# A minibinder against the formate dehydrogenase F4B subunit

The target surface covered by the binder was made of helices and loops, with hydrophobic side chains lying beside acidic ones. It belonged to the formate dehydrogenase F4B subunit from the Rhizobium/Agrobacterium group, of which the sequence shown may be a single domain.

Target: MSEGAPDEARFLDLVAEMQAKDSGLTSVQAALLVAAEQGIARDSKAFARIFGMAHALVLRELTTLIETRDLLHVTRRDERTMRLYYELAGGARAVIHE

Starting binder, 86 residues: QKKEFKSISEMLEYATKTFHGFYGPSELDFLLYLAFRLAYHIYRKRLEKENGKKLSEEEKEKLKKKVIRNAIKAFAKAVEKLEKQQ

Computed backbone of the complex, before any changes:
């Protein structure tokens, strides 16, 4: 039995809930926040690999979330590969909790 | 027009391939793509851990088709929920 069967359905539910709470988020931005909260991906390369997206596109969306929306903050930067490590900013945790 | 798919799995596989070349105007197409990618990632990791080895390319292809079938069911329920909330 593929128990945990709704993992992808739950991910989509959480993305939809996030966008309902903050209509300024694109689907990619909401997916980044949910993935970070759920522990699915907390660095830009992991997210890009898991979801099949170009790393540059992921970095652009992360920049908005970090610099414009203040919903994520960088915990580490690998300047050689451009990989960003990040976690939820405090305000984002309060909004996401429900 | 002219697209008659034999199954929902075939329709999603077509949409997935098309989606790579087009960041479309439809969030539903993108949400479908995300669901497929996540489900495949989860299932592949579980199987490789249970088997103690990586899947072959043939096994990966079979898994993608199985994952797409399962994702269709989950996606249909999620779409109904999203449409009611938007």
């Amino acid at each position: 039995m593929s128990e945990g069967a709704p993992d992808e359905a739950r991910f989509l539910d959480l993305v939809a809930e996030m966008q309902a709470k903050d209509s300024g988020l694109t689907s990619v931005q909401a997916a980044l926040l949910v993935a970070a909260e759920q522990g699915i991906a907390r660095d830009s390369k992991a997210f890009a690999r898991i979801f099949g997206m170009a790393h540059a596109l992921v970095l652009r969306e992360l920049t908005t979330l970090i610099e414009t929306r203040d919903l994520l903050h960088v915990t580490r930067r690998d300047e050689r590969t451009m990989r960003l490590y990040y976690e939820l900013a405090g305000g984002a945790r309060a909004v996401i909790h429900e | 027009q002219k697209k008659e798919f034999k199954s929902i799995s075939e329709m999603l596989e077509y949409a997935t391939k098309t989606f790579h070349g087009f960041y479309g105007p439809s969030e539903l197409d993108f949400l479908l793509y995300l669901a497929f990618r996540l489900a495949y990632h989860i299932y592949r990791k579980r199987l490789e851990k249970e088997n103690g080895k990586k899947l072959s390319e043939e096994e990966k292809e079979k898994l993608k088709k199985k994952v797409i079938r399962n994702a269709i069911k989950a996606f249909a329920k999620a779409v109904e929920k999203l449409e009611k909330q938007q």

All structures and outcomes described here were computed, and none was measured in an assay. In each trial, a script made replacements in the parent sequence, meaning the best design up to that point. Replacements always refer to the binder, and target residues are identified as such. The model could not place the starting binder on the target with confidence.

## Helix 2 and the loop before it

Trial 1 introduced L31W + L34F + R46L, all in helix 2, and the variant underperformed in silico. Two leucines became bulky aromatics and a positive charge was removed. Neither sequence had a dependable binding mode, so contacts could not explain the difference.

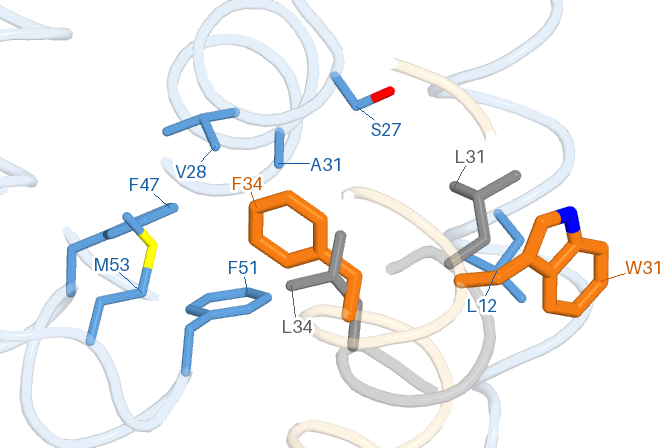
L31W and L34F are shown near target L12, S27, V28 and F51, with old side chains in gray, new ones in orange and target residues in blue. Only one of the repeated predictions is pictured each time, with dashes for its possible hydrogen bonds; the description keeps to bonds found in a majority of the models.

In trial 2, the predicted effect of F22I + A39I was negative. Branched aliphatic side chains took the place of a loop aromatic and a small helix 2 residue. The binder's placement remained uncertain, and the starting sequence was kept.

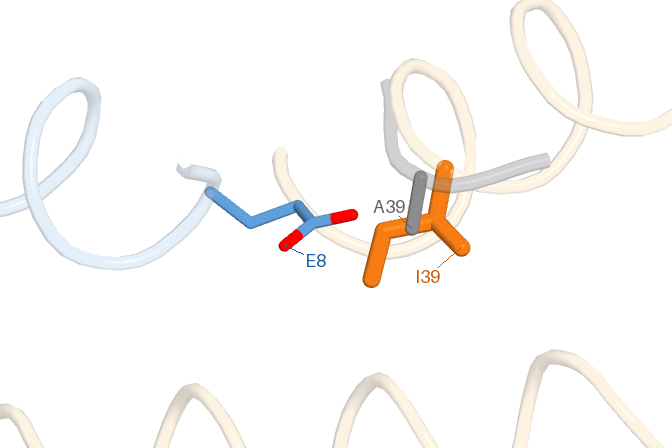
A39I is shown with target E8.

Y23F + L38F, in trial 3, made the design more likely to bind, by the model, and both replacements were carried forward. A defined interface now appeared. F38, in helix 2, lay against target F11, V34, I40 and F51 and also reached target D7, R10 and Q38. Loop residue F23 made no lasting contact with the target. A broad ring filling a largely hydrophobic patch was the likelier source of the gain, although the replacements were not tested separately.

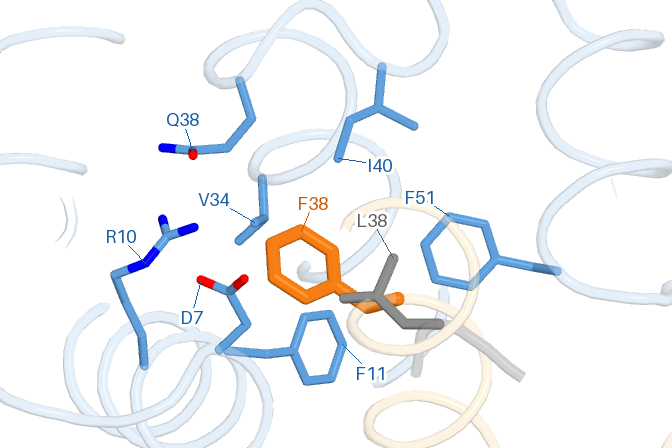
L38F is shown among target D7, R10, F11, V34, Q38, I40 and F51.

## Helices 2 and 3 at the acidic edge

Predicted binding was much weaker with A39R + A46-adjacent residues unchanged apart from R46Q, the pair tested in trial 4. In the parent sequence, A39 sat against target D7 and E8, and R46 formed a salt bridge with target D7. The variant had no reliable placement. Arginine may have been too long for position 39 despite the nearby acids, while glutamine could not preserve the charge pair.

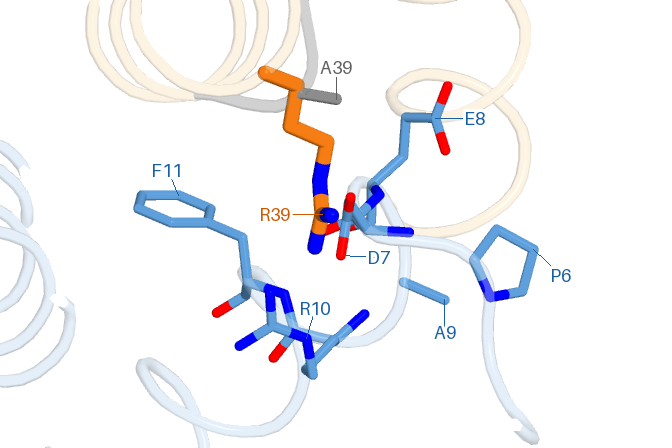
A39R is shown near target D7, E8 and F11, with the variant laid onto the earlier design's pose.

Trial 5 combined L31T + A39Y + N70L and underperformed by a wide margin in silico. L31 had covered target L12 and V15, while A39 and helix 3 residue N70 both met target E8. The model could no longer settle on a binding mode. Threonine offered less hydrophobic surface, tyrosine may have crowded the alanine site, and leucine put a nonpolar group beside an acid.

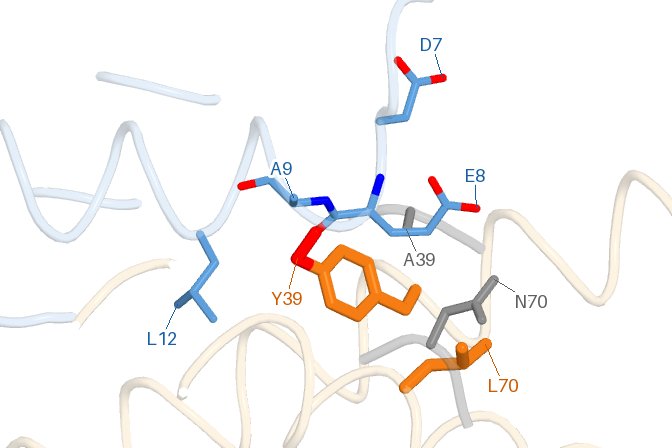
A39Y and N70L are shown with target D7, E8, A9 and L12.

With F22L + F23L + A74Y, trial 6 was less likely to bind, by the model. Neither loop phenylalanine had held a steady contact, but A74, in helix 3, had rested against target E8 and A9. The defined pose was lost, possibly because tyrosine did not fit there, though an effect on the loop could not be excluded.

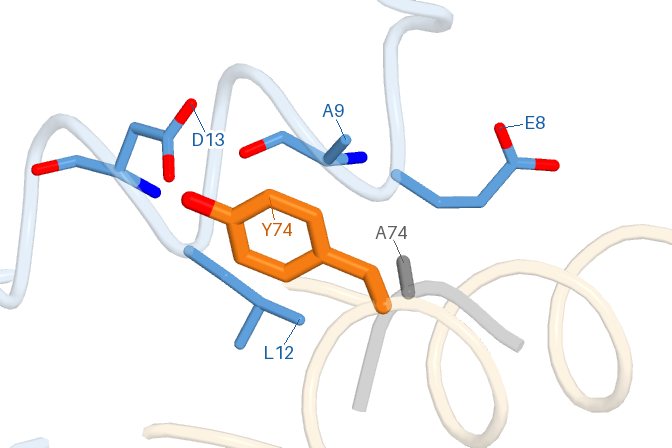
A74Y is shown near target E8, A9, L12 and D13, with the variant laid onto the earlier design's pose.

The predicted effect of E27Y + Y43K + A71E + K81Y in trial 7 was strongly negative. In helix 2, E27 had hydrogen-bonded to target S27, and Y43 to target E8 and the backbone of target D7. In helix 3, A71 had touched target E8 and K81 had paired with target D13. No credible pose remained. Besides disturbing these polar contacts, the variant put a glutamate where target E8 might repel it.

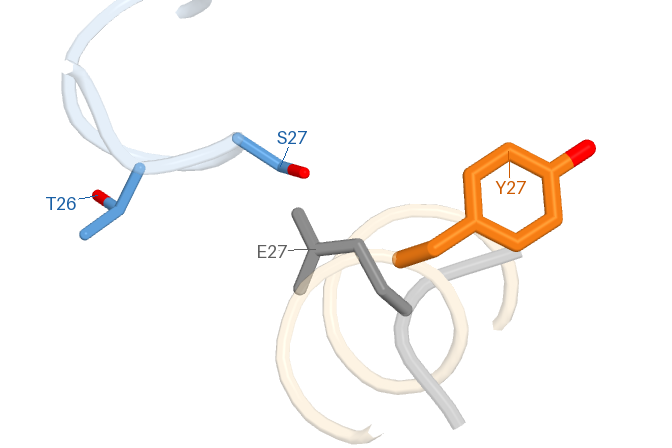
E27Y is shown with target T26 and S27.

Trial 8, F22V + A35G + R37I + A71S, gave far weaker predicted binding and an unresolved interface. A35 had nestled against target F11 and L12, and R37 had lain on target F51 while hydrogen-bonding to the backbone of target R49 and I50. Glycine removed a methyl group and may have loosened helix 2, and isoleucine could not supply those hydrogen bonds. The roles of V22 in the loop and S71 at the site facing target E8 were unclear.

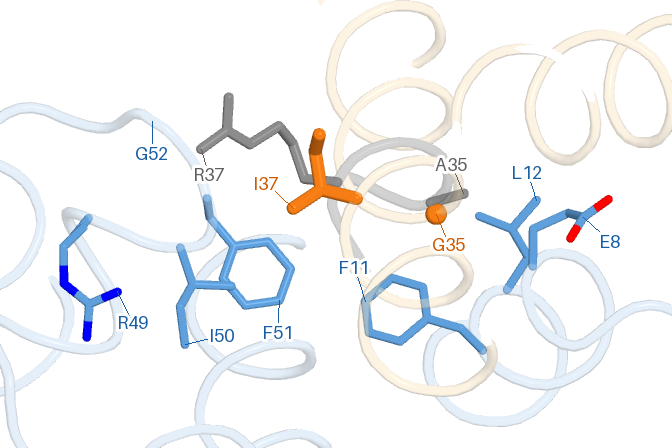
A35G and R37I are shown near target F11, L12, R49, I50 and F51.

F22M + V67R outperformed the parent sequence in silico in trial 9 and replaced it. V67, in helix 3, had merely touched target E8, whereas R67 formed a salt bridge with it. M22, like its predecessor, had no steady target contact. Binder A35 gained contact with target E8 and F38 with target P6, while Y43 lost its hydrogen bonds and I42 left target D7. Charge complementarity was a plausible reason for the net gain.

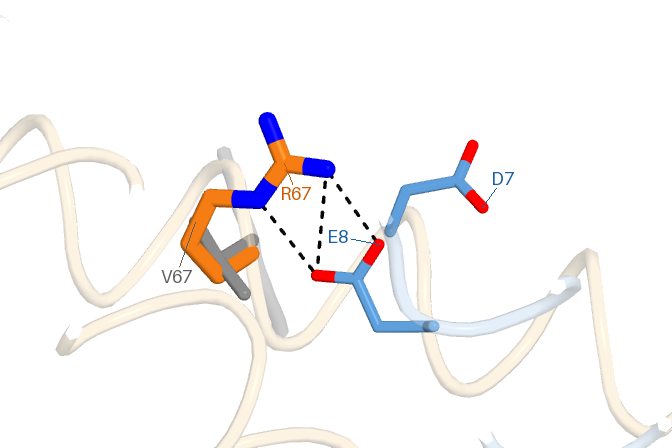
V67R is shown with target D7 and E8.

In trial 10, I8K + F30S + Y43R + F75L strengthened predicted binding, and all four were retained. Y43 had lain along target A5 and D7, bonding to the A5 backbone; R43 instead made salt bridges with target E3 and D7. S30 gave up the phenylalanine's contacts with target V28 and M53 and only grazed target S27, but binder L34 gained target V28 and A31, and L31 gained target S27. L75 kept the contact with target L12, and K8, in helix 1, had no steady contact. The new charge pairs or the repacking of helix 2 could each have helped.

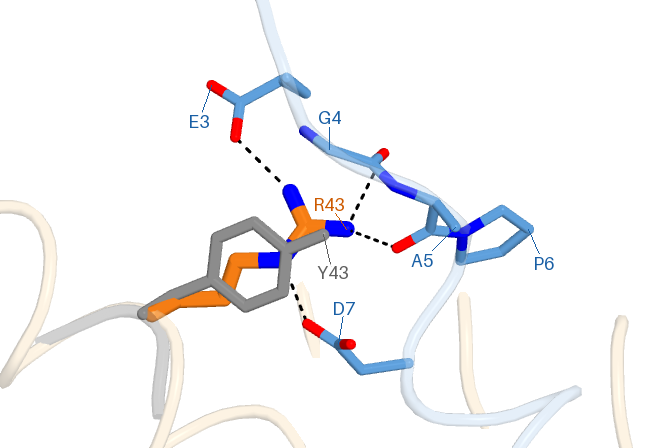
Y43R is shown beside target E3, G4, A5, P6 and D7.

## The hydrophobic patch and its rim

Trial 11 restored two starting residues with F38L + R43Y, and the design was far less likely to bind, by the model. L38 still touched target F11, I40 and F51 but no longer reached target D7, R10 or Q38. Y43 only brushed target D7, and the salt bridges were gone. Neighboring binder residues R37, A39 and I42 also lost contacts, suggesting that helix 2 was less well seated.

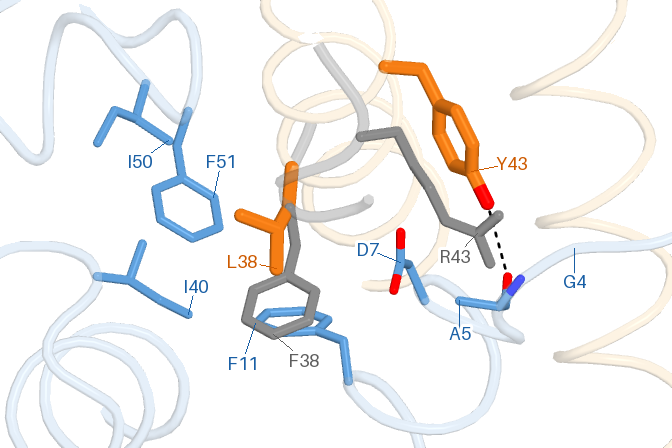
F38L and R43Y are shown with target D7, F11, I40 and F51.

For L31N + R43K, in trial 12, the predicted effect was negative. N31 still met target L12 and hydrogen-bonded to target S27, and binder Y33 gained a bond to the target F51 backbone. K43, however, held no steady contact despite keeping the positive charge. Lysine may have lacked arginine's reach, and a polar amide may have suited target L12 less well than leucine did.

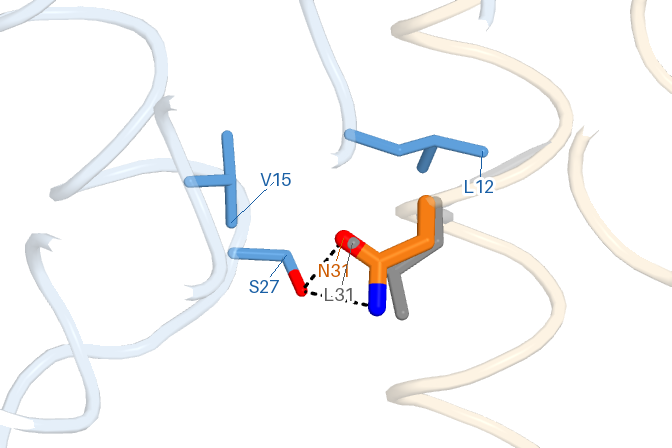
L31N is shown with target L12, V15 and S27.

R37I + K66M weakened predicted binding in trial 13. I37 lay against target I50 and F51 without the arginine's backbone hydrogen bonds, and M66, in helix 3, lost the lysine's salt bridge with target E3. Binder Y33 engaged target F51, while F38 exchanged that residue for target V34. The added contacts apparently did not make up for those lost.

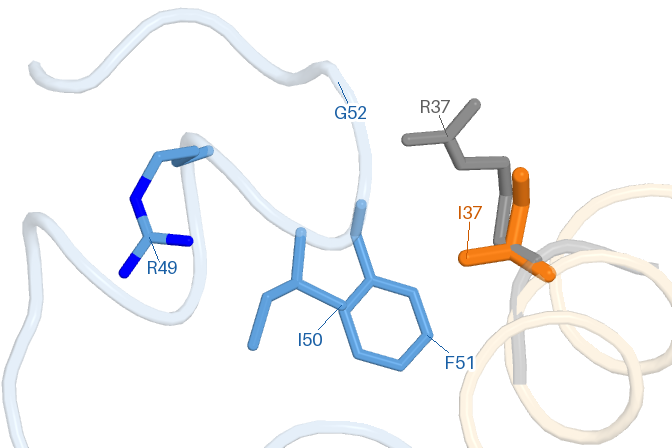
R37I is shown beside target R49, I50, F51 and G52.

Trial 14 tested E27T + R46K + K66P + N70D, which underperformed badly in silico. Previously, E27 had hydrogen-bonded to target S27, R46 had skimmed target D7, K66 had paired with target E3 and N70 had touched target E8. The model no longer found a convincing pose. Proline could have distorted helix 3, and aspartate could have been repelled by target E8.

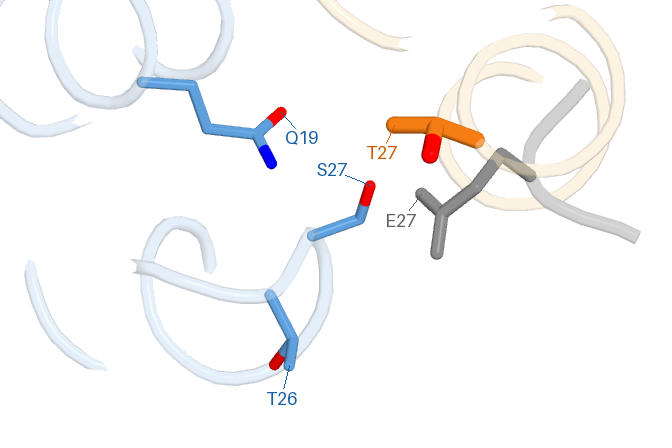
E27T is shown with target Q19, T26 and S27.

The predicted effect of Y33L + R43L, in trial 15, was large and negative. Y33 had made only glancing contact with target F51 and G52, while R43 had bridged to target E3 and D7. Neither leucine engaged the target steadily, and binder F38 and N70 each lost a contact. Removing a polar, positive group from the acidic edge seemed the likelier cause.

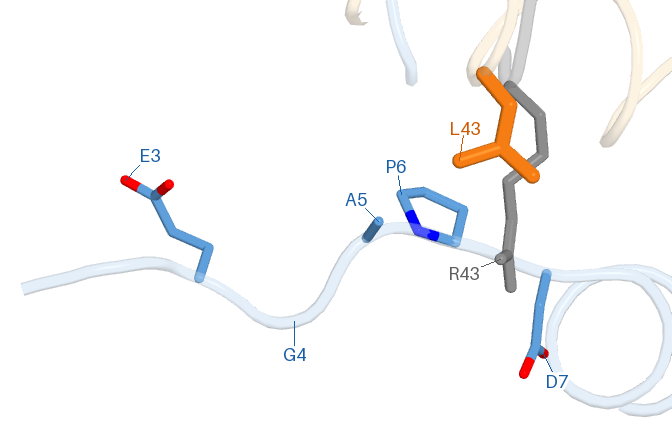
R43L is shown beside target E3, G4, A5, P6 and D7.

Y33H + R37K + A39V, in trial 16, outperformed the parent sequence in silico and was carried forward. H33 turned a glancing contact into a hydrogen bond with the target F51 backbone. K37 stayed on target F51 without the arginine's backbone bonds, and V39 kept the alanine's contacts with target D7 and E8. Binder F38 shifted from target D7 and R10 toward V34, and I42 reached target P6. R43 lost its salt bridge with target D7 and bonded to the P6 backbone. The gain may have reflected this overall reseating, and no single replacement could be credited.

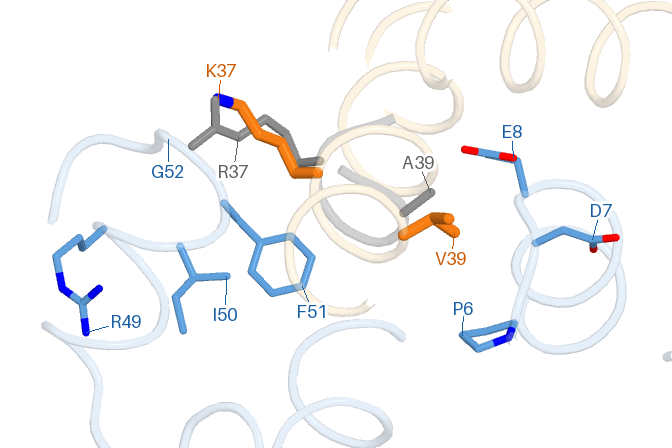
R37K and A39V are shown with target D7, E8, I50 and F51.

## The face of helix 3

In trial 17, A74I + A78T left the design much less likely to bind, by the model. A74 had fitted against target E8 and A9, whereas A78 had no steady contact. The binder's position became uncertain. Both new side chains were beta-branched, which could have crowded the interface or destabilized the helix.

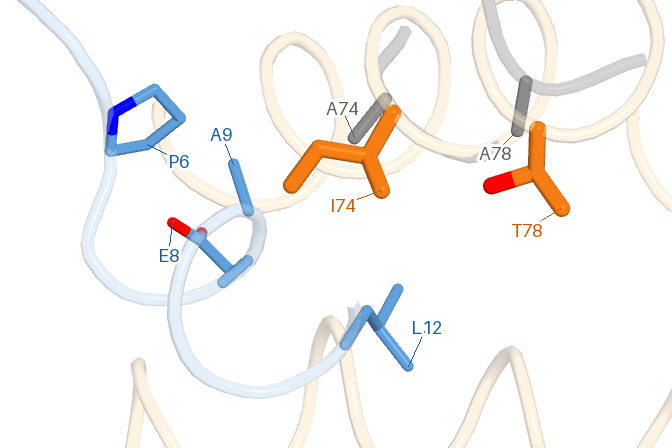
A74I and A78T are shown near target P6, E8, A9 and L12.

Trial 18 paired S7N + A74I, and predicted binding was again far weaker, with no trustworthy pose. Loop residue S7 had made no lasting target contact. The recurrence of A74I, together with the earlier tyrosine result, suggested little room opposite target E8 and A9, although position 74 was never changed alone.

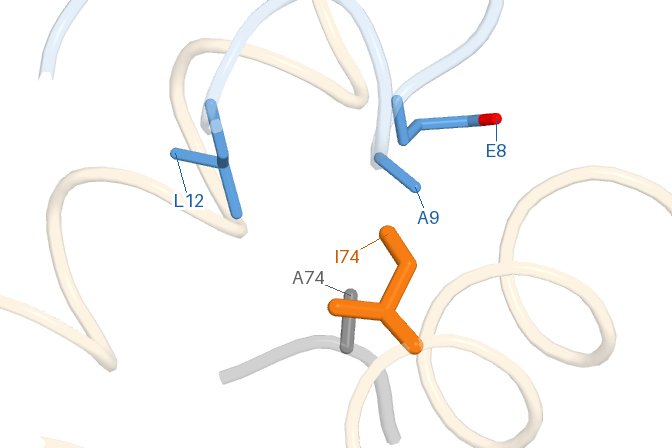
A74I is shown with target E8, A9 and L12.

## What the predictions favored

The best design came from trial 16. It had a confidently modelled interface and far outperformed the starting binder in silico. It carried I8K + F22M + Y23F + F30S + Y33H + R37K + L38F + A39V + Y43R + V67R + F75L.

Its sequence was: QKKEFKSKSEMLEYATKTFHGMFGPSELDSLLHLAFKFVYHIRRKRLEKENGKKLSEEEKEKLKKKRIRNAIKALAKAVEKLEKQQ

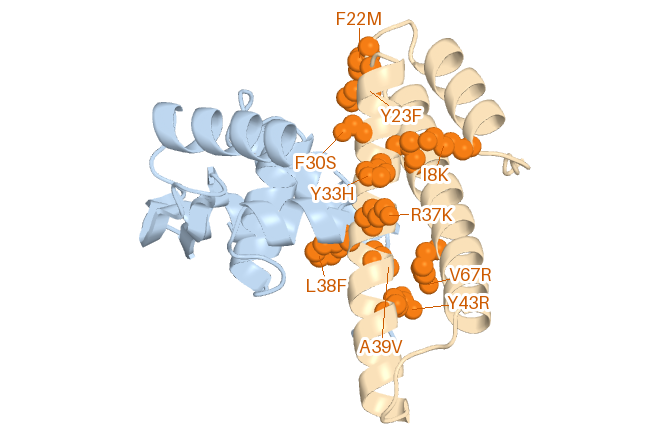
The whole final complex is shown with the target in pale blue, the binder in pale orange and side chains that differ from the start as orange spheres.

The predictions favored a hydrophobic center on helix 2, with phenylalanine at binder position 38 against target F11, V34, I40 and F51. Leucines at 31, 34 and 75 and alanine at 35 extended this cover toward target L12 and V28. At the rim, they favored a hydrogen-bonding histidine at 33 and a long, basic side chain at 37, both beside target F51. Along the acidic edge, they favored arginine at 67 for target E8 and arginine at 43, which could bond to either the acids or the backbone. Close approaches suited small residues: alanine at 71 and 74, and alanine or valine at 39.

Because replacements were always tested in groups, the features to avoid were inferences. The predictions disfavored bulky side chains at 39 and 74, acids facing target E8, glycine or proline in the contacting helices, and nonpolar substitutes for the basic residues at 37, 43 and 66.